# Substitutions in an antibody Fv directed at a Clostridium polyketide cyclase

Target, the polyketide cyclase (possibly a single domain of it): MYKFKNSIFIRKDINEVFNFYTDFKRFCTVWNDILSINKITEGPLTKGSKYENIIIHNGKDFKFNSEIIDIIENHRFIFSTIKYGVKVVYNYEFEVLTKGTLISFRGDVMFNDYPEDLSKDIFDVIVEEDENHLKLIKAYLESNEEIAI

Starting Fv, heavy and light variable domains: VH: DVQLQESGPSLVKPSQTLSLTCSVTGDSVTDDVWSWIRKFPGNRLEYMGYVLEDGDTDYNPSLKSRISITRDTSKNQYYLDLNSVTTEDTATYYCANRNGDYWGQGTLVTVSA VL: DIVLTQSPATLSVTPGNSVSLSCRASQSVDERLHWYQQKSHESPRLLIKFVNDLESGIPSRFSGSGSGTDFTLSINSVETEDFGMYFCQQRLSPFYTFGGGTKLEIK

Computed backbone of the complex, before any changes:
Amino acid sequence: MYKFKNSIFIRKDINEVFNFYTDFKRFCTVWNDILSINKITEGPLTKGSKYENIIIHNGKDFKFNSEIIDIIENHRFIFSTIKYGVKVVYNYEFEVLTKGTLISFRGDVMFNDYPEDLSKDIFDVIVEEDENHLKLIKAYLESNEEIAI
Amino acid sequence: DVQLQESGPSLVKPSQTLSLTCSVTGDSVTDDVWSWIRKFPGNRLEYMGYVLEDGDTDYNPSLKSRISITRDTSKNQYYLDLNSVTTEDTATYYCANRNGDYWGQGTLVTVSA
Amino acid sequence: DIVLTQSPATLSVTPGNSVSLSCRASQSVDERLHWYQQKSHESPRLLIKFVNDLESGIPSRFSGSGSGTDFTLSINSVETEDFGMYFCQQRLSPFYTFGGGTKLEIK
Repeated sequence: MYKFKNSIFIRKDINEVFNFYTDFKRFCTVWNDILSINKITEGPLTKGSKYENIIIHNGKDFKFNSEIIDIIENHRFIFSTIKYGVKVVYNYEFEVLTKGTLISFRGDVMFNDYPEDLSKDIFDVIVEEDENHLKLIKAYLESNEEIAI
Repeated sequence: DVQLQESGPSLVKPSQTLSLTCSVTGDSVTDDVWSWIRKFPGNRLEYMGYVLEDGDTDYNPSLKSRISITRDTSKNQYYLDLNSVTTEDTATYYCANRNGDYWGQGTLVTVSA
Repeated sequence: DIVLTQSPATLSVTPGNSVSLSCRASQSVDERLHWYQQKSHESPRLLIKFVNDLESGIPSRFSGSGSGTDFTLSINSVETEDFGMYFCQQRLSPFYTFGGGTKLEIK
């Protein structure tokens, strides 16, 4: 299992930042070439909610699943994905600072039937992609409020 | 693995500026929010302030007129300056990331004539 | 400032016995209450976040409980490596505050 951490400060109120994450269909669209996001489980977003996502990879459709592991309003949002036999658990923690919201991120990456060298290379890609996703989310959220602040 | 290490003088005279360095390895100083915390004799802890990923800072109001936190991204370091110290500033000073996952070993600074 | 009051100041215990440490906040902290351990000559170590979430690598004999203004750290069957200082911390405000600490020592 590989682990990584990151953080990002967003100059936005914690309710707005957290609500972006819990609008999971929109949150996942910041993530690359997503074709569709479909909730598999019935009812509102809660622990155990599952989604089927379809992306384009090398010109072909690829399915992967997401599951909500934990959700605590304005505190914590945890979900997992499984893509190409790689499971990633994304842990987001939210904190109010004087000028906005701090997101503290932790990722756990688990490989099934991968050689160690290949696992490390894939892990490095995941870390870079997640860093880019955090930056995109920050840019999106802060652009929506720049006219008021 | 991320490691933090404080450095600076162990003795400072009253009215001088206390200056400390935190050296960060295993992470970039631009990739987290970094803090200074001190522990007084008698085990009272005080959160002094922090520097954000973009270099902006915020300080505990109790220290606002005396404290400055800066950084040098090329050296991967951040700094504490505390002006006009008195014997009541004698404490063990820690650098740490905001989330409290990583702490330096702490450095005792004594303010004495 | 949010004041955290820890009691008792010192707690003497024989290894193998269980203990509870109290932390009371001057106002509700919305479960943003965390616990640190600091052994002699060491840096603080985060034990528990958000009242009851054990950090990775922390033994299961540690647990936390409480809500609002009253919080408890419990250690089932204290081991010799558990002796040291314990601090609670609130993270509701941007400038964290800490309790005065409880010293756990061998009886």

The site lay mainly on the target's β-strands, where hydrophobic F9, L97 and L102 sat among charged residues such as K5, R76, E93, E95 and R106, with loops and helical residues at the edges. Binder residues are labelled heavy or light, and all others belong to the target. Numbering is sequential along each chain and follows no antibody scheme.

All structures and binding effects described here were computed, and none was measured. Each round modified the best design so far, termed the reference, and was compared with it.

## The heavy loops and light CDR1

Round 1 made heavy D101→G, at a CDR3 aspartate that formed a salt bridge with K5. Computed binding went down. Glycine held no steady contact, and the lost charge pair was the likely cost.

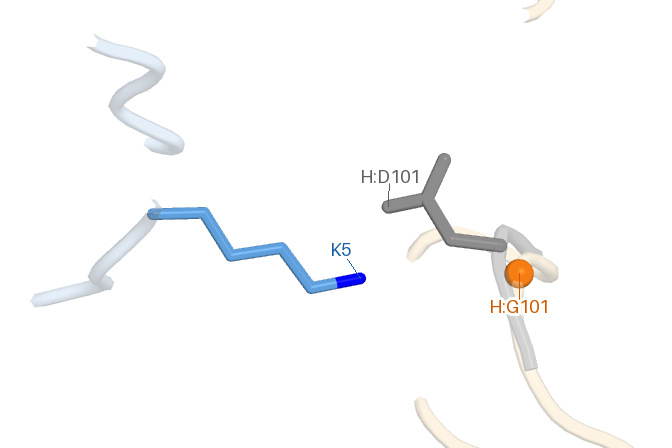
Heavy D101→G beside K5, with the old side chain gray, the new one orange and target residues blue. Throughout, dashed lines are the polar contacts of just the one model drawn; the text counts only contacts that most of the models share.

Round 2 combined heavy Y102→S with light R32→N. The tyrosine had grazed K5, and the arginine had hydrogen-bonded to the backbone of N74 and F94. Computed binding was about the same, so the reference stood. Neither new residue held a contact, and the pose shifted. Heavy-chain salt bridges to E95 and K5 were lost, perhaps offset by gains that included one from heavy E53 to K138.

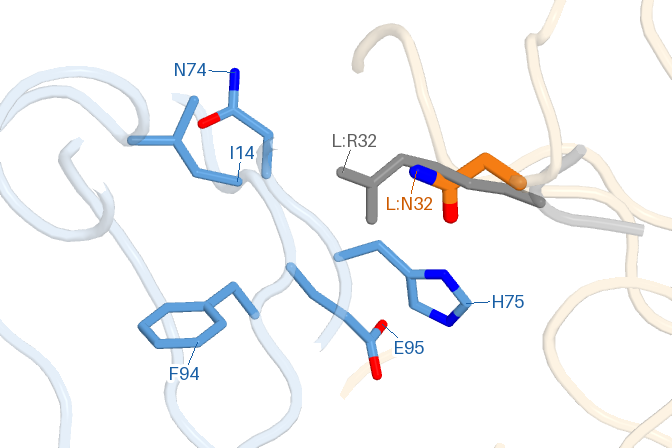
Light R32→N near N74, H75 and F94.

In round 3, heavy V33→Y and heavy R98→Y replaced residues that both rested against L102, the arginine also pairing with E95. The result was a fall in computed binding. Heavy Y33 reached F9 as well as L102, and heavy Y98 lay against L97, but E95 lost both the arginine and light Y96 as partners. The added aromatic packing apparently did not repay those polar contacts.

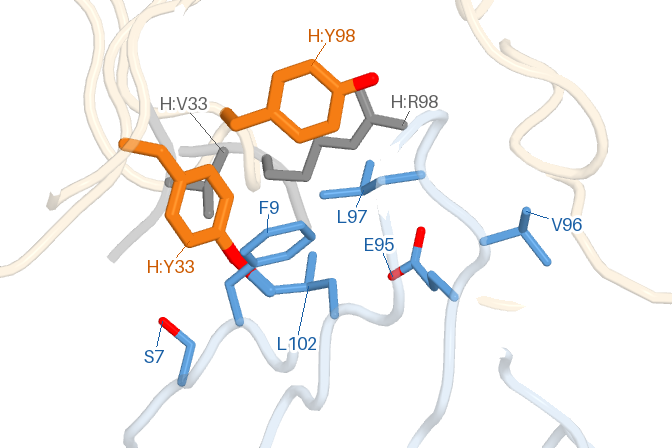
Heavy V33→Y and R98→Y among F9, E95, L97 and L102.

Round 4 paired heavy L52→F, at a leucine packed against F9, with heavy Y102→T, at the tyrosine grazing K5. Computed binding dropped. The phenylalanine touched F9 and L97, while the threonine held no contact. The salt bridges from heavy R98 to E95 and heavy D101 to K5 disappeared, although light R91 picked up E95. A bulkier residue 52 may have disturbed the fit, but neither substitution was tested alone.

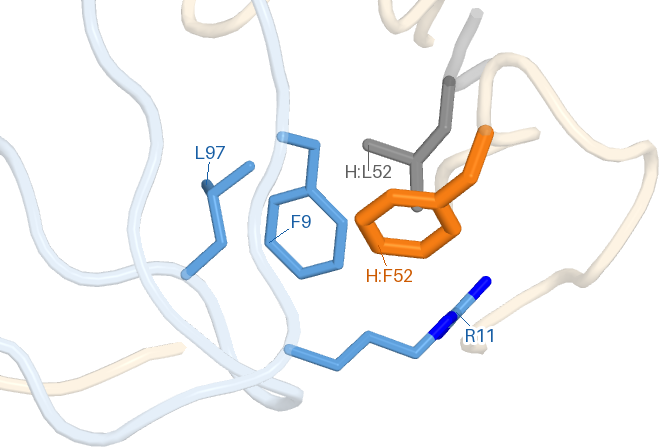
Heavy L52→F near F9, R11 and L97.

Round 5 introduced heavy D31→L and heavy V33→D into CDR1. The aspartate had sat near the like charge of E131, and the valine against L102. Computed binding went down sharply, and no pose could be assigned with confidence. Placing a carboxylate against a leucine plausibly cost more than any relief of repulsion could return.

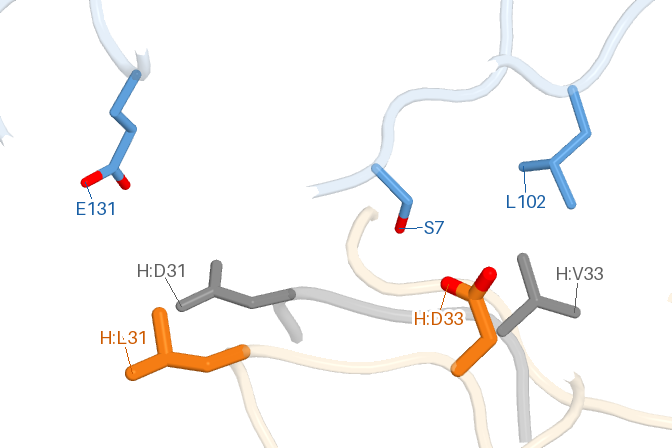
Heavy D31→L and V33→D with S7, L102 and E131.

Round 6 tested heavy T57→E and heavy N99→E, where the threonine had brushed K99 and the asparagine had hydrogen-bonded to S104. Computed binding held roughly level, and the reference was retained. Heavy E99 kept the S104 bond and added a salt bridge with K5, whereas heavy E57 found no steady partner. Heavy D56 lost its pairing with K99, which may have cancelled the gain.

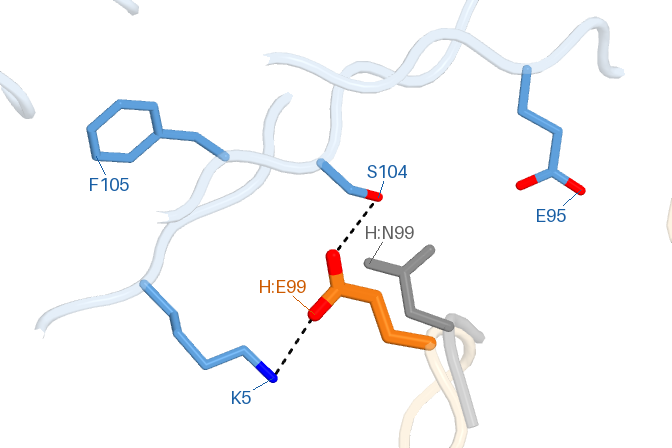
Heavy N99→E near K5 and S104.

## The CDR2 loops and their neighbours

In round 7, heavy L52→E replaced the leucine on F9, and heavy D56→K replaced an aspartate paired with R11 and K99. A large fall in computed binding followed, with no reliable pose. Either change could have been responsible, since one put a charge against an aromatic ring and the other faced basic residues with a lysine.

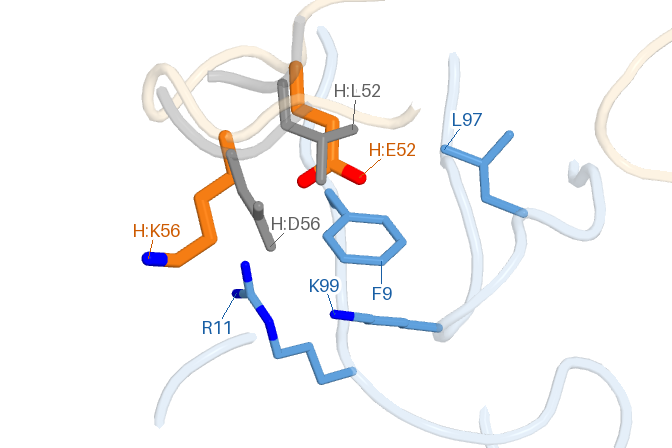
Heavy L52→E and D56→K with F9, R11 and K99.

Round 8 made heavy D54→N and heavy D58→S. The former aspartate had a salt bridge with R11, and the latter packed and hydrogen-bonded against T98. Computed binding fell steeply. The asparagine only skimmed F9 and R11, and the serine touched T98 without the hydrogen bond. This edge of the site seemed to need acidic partners, though the individual contributions were not separated.

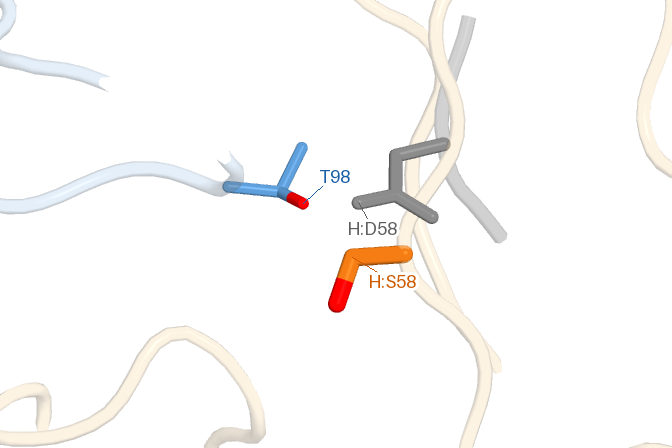
Heavy D58→S beside T98.

Round 9 changed light D53→Q, at an aspartate paired with R76. This lowered computed binding. Glutamine still lay against R76 but formed no salt bridge, suggesting that the charge mattered more than contact alone.

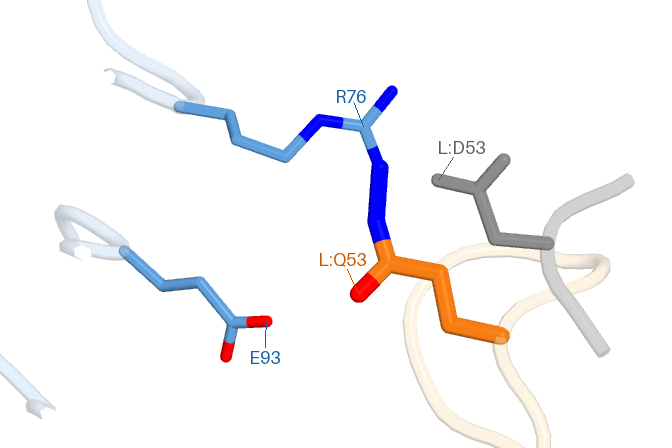
Light D53→Q near R76 and E93.

Round 10 made heavy L52→T, again at the leucine on F9. Computed binding went up, and this design became the reference. Threonine kept the F9 contact, heavy E53 now packed on F9 too, and heavy E53 and D54 formed salt bridges with K138. A smaller, uncharged side chain probably let the loop settle closer, consistent with the poorer results for designs carrying phenylalanine or glutamate here.

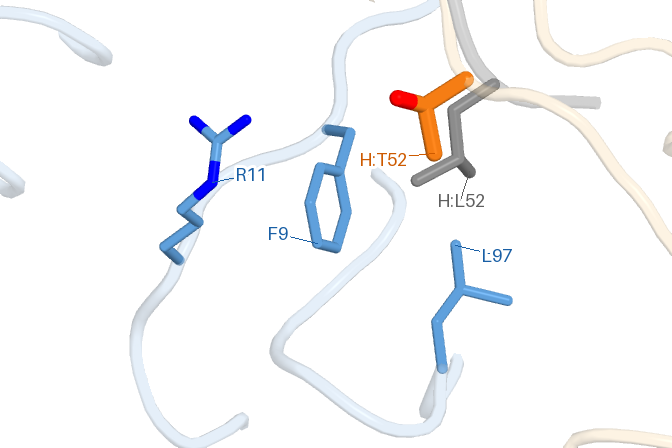
Heavy L52→T near F9, R11 and L97.

Round 11 combined heavy D32→Y and heavy E53→Y. The aspartate had hydrogen-bonded to S7, while the glutamate had lain against I8 and F9, bonded to the F9 backbone and paired with K138. Computed binding dropped heavily, leaving no trustworthy pose. The rings may have been too bulky to replace short-range polar contacts along this strand.

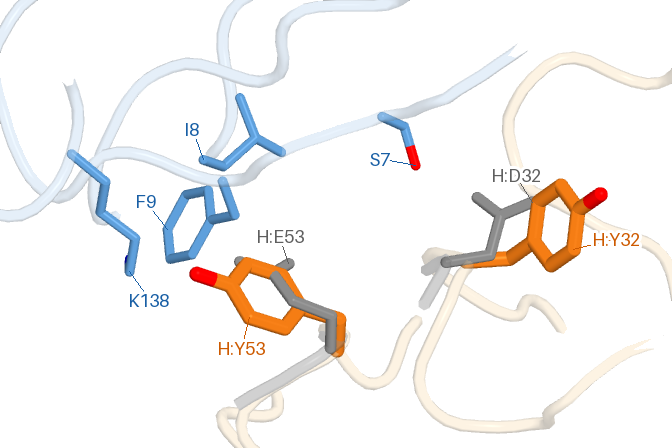
Heavy D32→Y and E53→Y with S7, I8, F9 and K138.

In round 12, light F50→D replaced a ring resting on E93, and light R91→K replaced a CDR3 arginine that scarcely reached E95. Computed binding rose, and both were carried forward. Light D50 packed and hydrogen-bonded against H75 and formed a salt bridge with R76, despite the nearby like charge of E93. Light K91 paired with E95. Better charge matching was the likely reason, although the credit could not be divided.

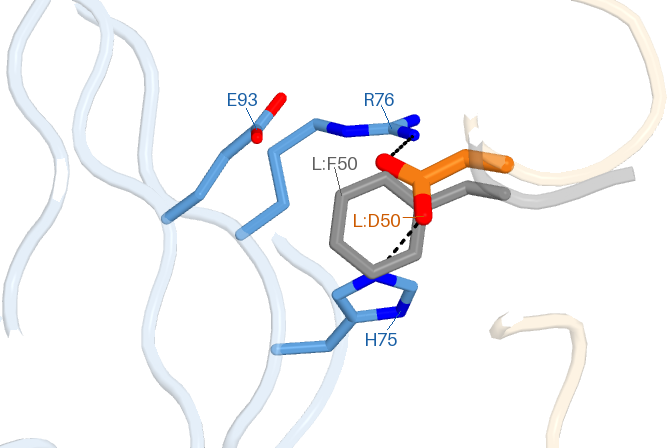
Light F50→D among H75, R76 and E93.

Round 13 tested heavy D56→P, at an aspartate that then packed on F9 and paired with K99. Computed binding declined. Proline made only glancing contact with F9 and R11. As with lysine earlier, loss of the negative charge probably contributed, and proline may also have constrained the loop.

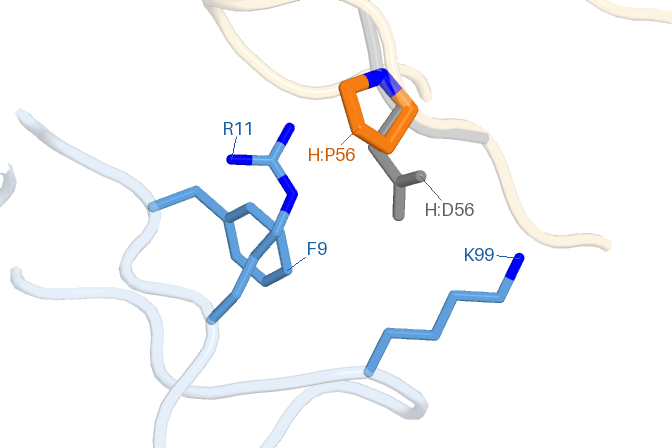
Heavy D56→P near F9, R11 and K99.

Round 14 made heavy E53→V, where the glutamate lay against I8 and F9 and bonded to the F9 backbone. Computed binding went down by a wide margin. Valine retained only the F9 packing, and the contacts from heavy D32 to S7 and heavy D56 to K99 were lost, despite gains elsewhere. The position appeared to need a flexible side chain able to hydrogen-bond to the strand.

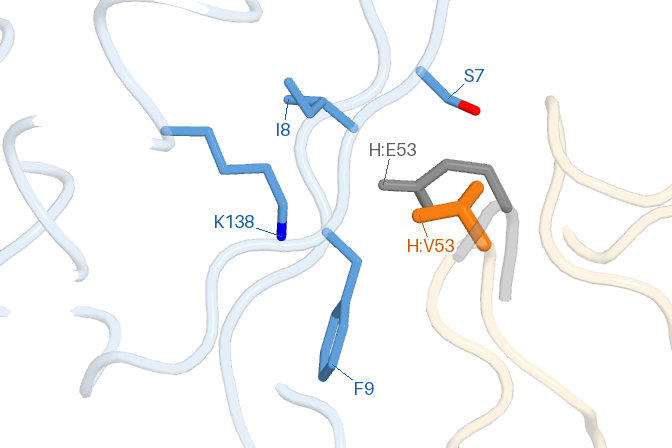
Heavy E53→V with S7, I8, F9 and K138.

## Heavy CDR3 and the surrounding strand contacts

Round 15 paired heavy E53→Q, at that same glutamate, with heavy R98→H, at an arginine that bridged to E95 and packed on L97 and L102. Computed binding increased, and the pair entered the reference. Glutamine kept the I8 and F9 packing and hydrogen-bonded to S7. Histidine hydrogen-bonded to E95 and packed against it and L97. Unlike valine at 53 or tyrosine at 98, these residues preserved both polar bonding and packing, which may explain their joint effect.

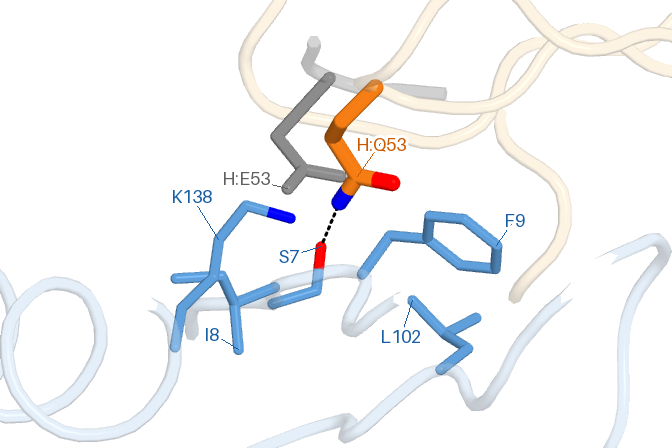
Heavy E53→Q with S7, I8 and F9.

Round 16 combined heavy D101→T and light D53→T. The heavy aspartate paired with K5, and the light one by then paired with R106, close to the like charge of E93. Computed binding went down. Neither threonine held a steady contact, echoing the earlier losses when each charge was removed alone.

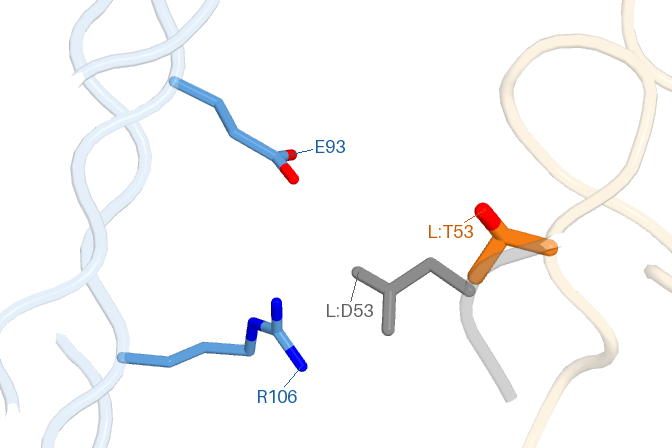
Light D53→T near E93 and R106.

Round 17 made heavy N99→R, at the asparagine hydrogen-bonded to S104. There was a decrease in computed binding. Arginine found no steady partner. The design with glutamate here had kept the S104 bond and held level, so a long, positive side chain was probably ill suited to the neighbourhood of K5 and R106.

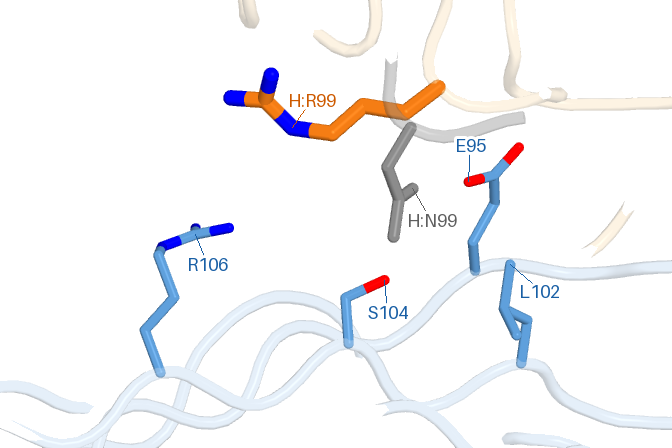
Heavy N99→R with E95, S104 and R106.

## The resulting interface

The best design was the reference from round 15, carrying heavy L52→T, E53→Q and R98→H with light F50→D and R91→K. Its computed binding was far above that of the starting Fv, and its interface was predicted with confidence.

Its sequence: VH: DVQLQESGPSLVKPSQTLSLTCSVTGDSVTDDVWSWIRKFPGNRLEYMGYVTQDGDTDYNPSLKSRISITRDTSKNQYYLDLNSVTTEDTATYYCANHNGDYWGQGTLVTVSA VL: DIVLTQSPATLSVTPGNSVSLSCRASQSVDERLHWYQQKSHESPRLLIKDVNDLESGIPSRFSGSGSGTDFTLSINSVETEDFGMYFCQQKLSPFYTFGGGTKLEIK

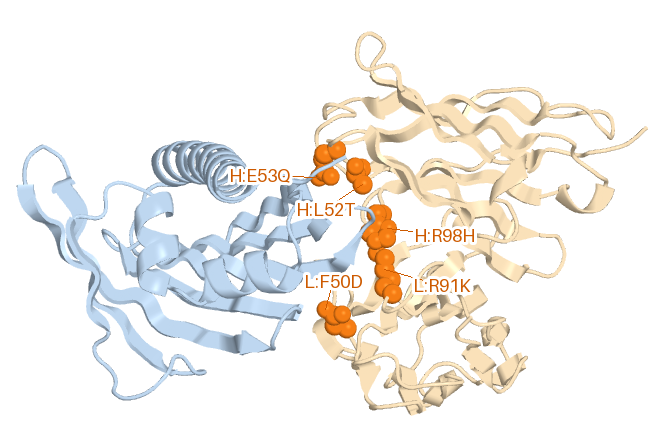
The whole final complex, with the target pale blue, the binder pale orange and side chains that differ from the start as orange spheres.

The predictions favored acidic side chains facing the target's basic residues: heavy D54 and D56 around R11, K99 and K138, heavy D101 at K5, and light D50 and D53 at R76 and R106. Along the S7 to F9 strand, they favored a small, uncharged residue at heavy 52 and a flexible polar one at heavy 53, with heavy D32 bonding to S7. Heavy V33 covered L97 and L102, heavy H98 combined packing with a hydrogen bond to E95, and heavy N99 supplied a polar partner for S104. Light K91 accompanied a gain, but its salt bridge did not persist in the final model.

The predictions argued against neutralizing or reversing those aspartates, placing charges against the hydrophobic residues, and using valine at heavy 53 or arginine at heavy 99. Every design that introduced phenylalanine or tyrosine also lost computed binding, although each carried more than one substitution.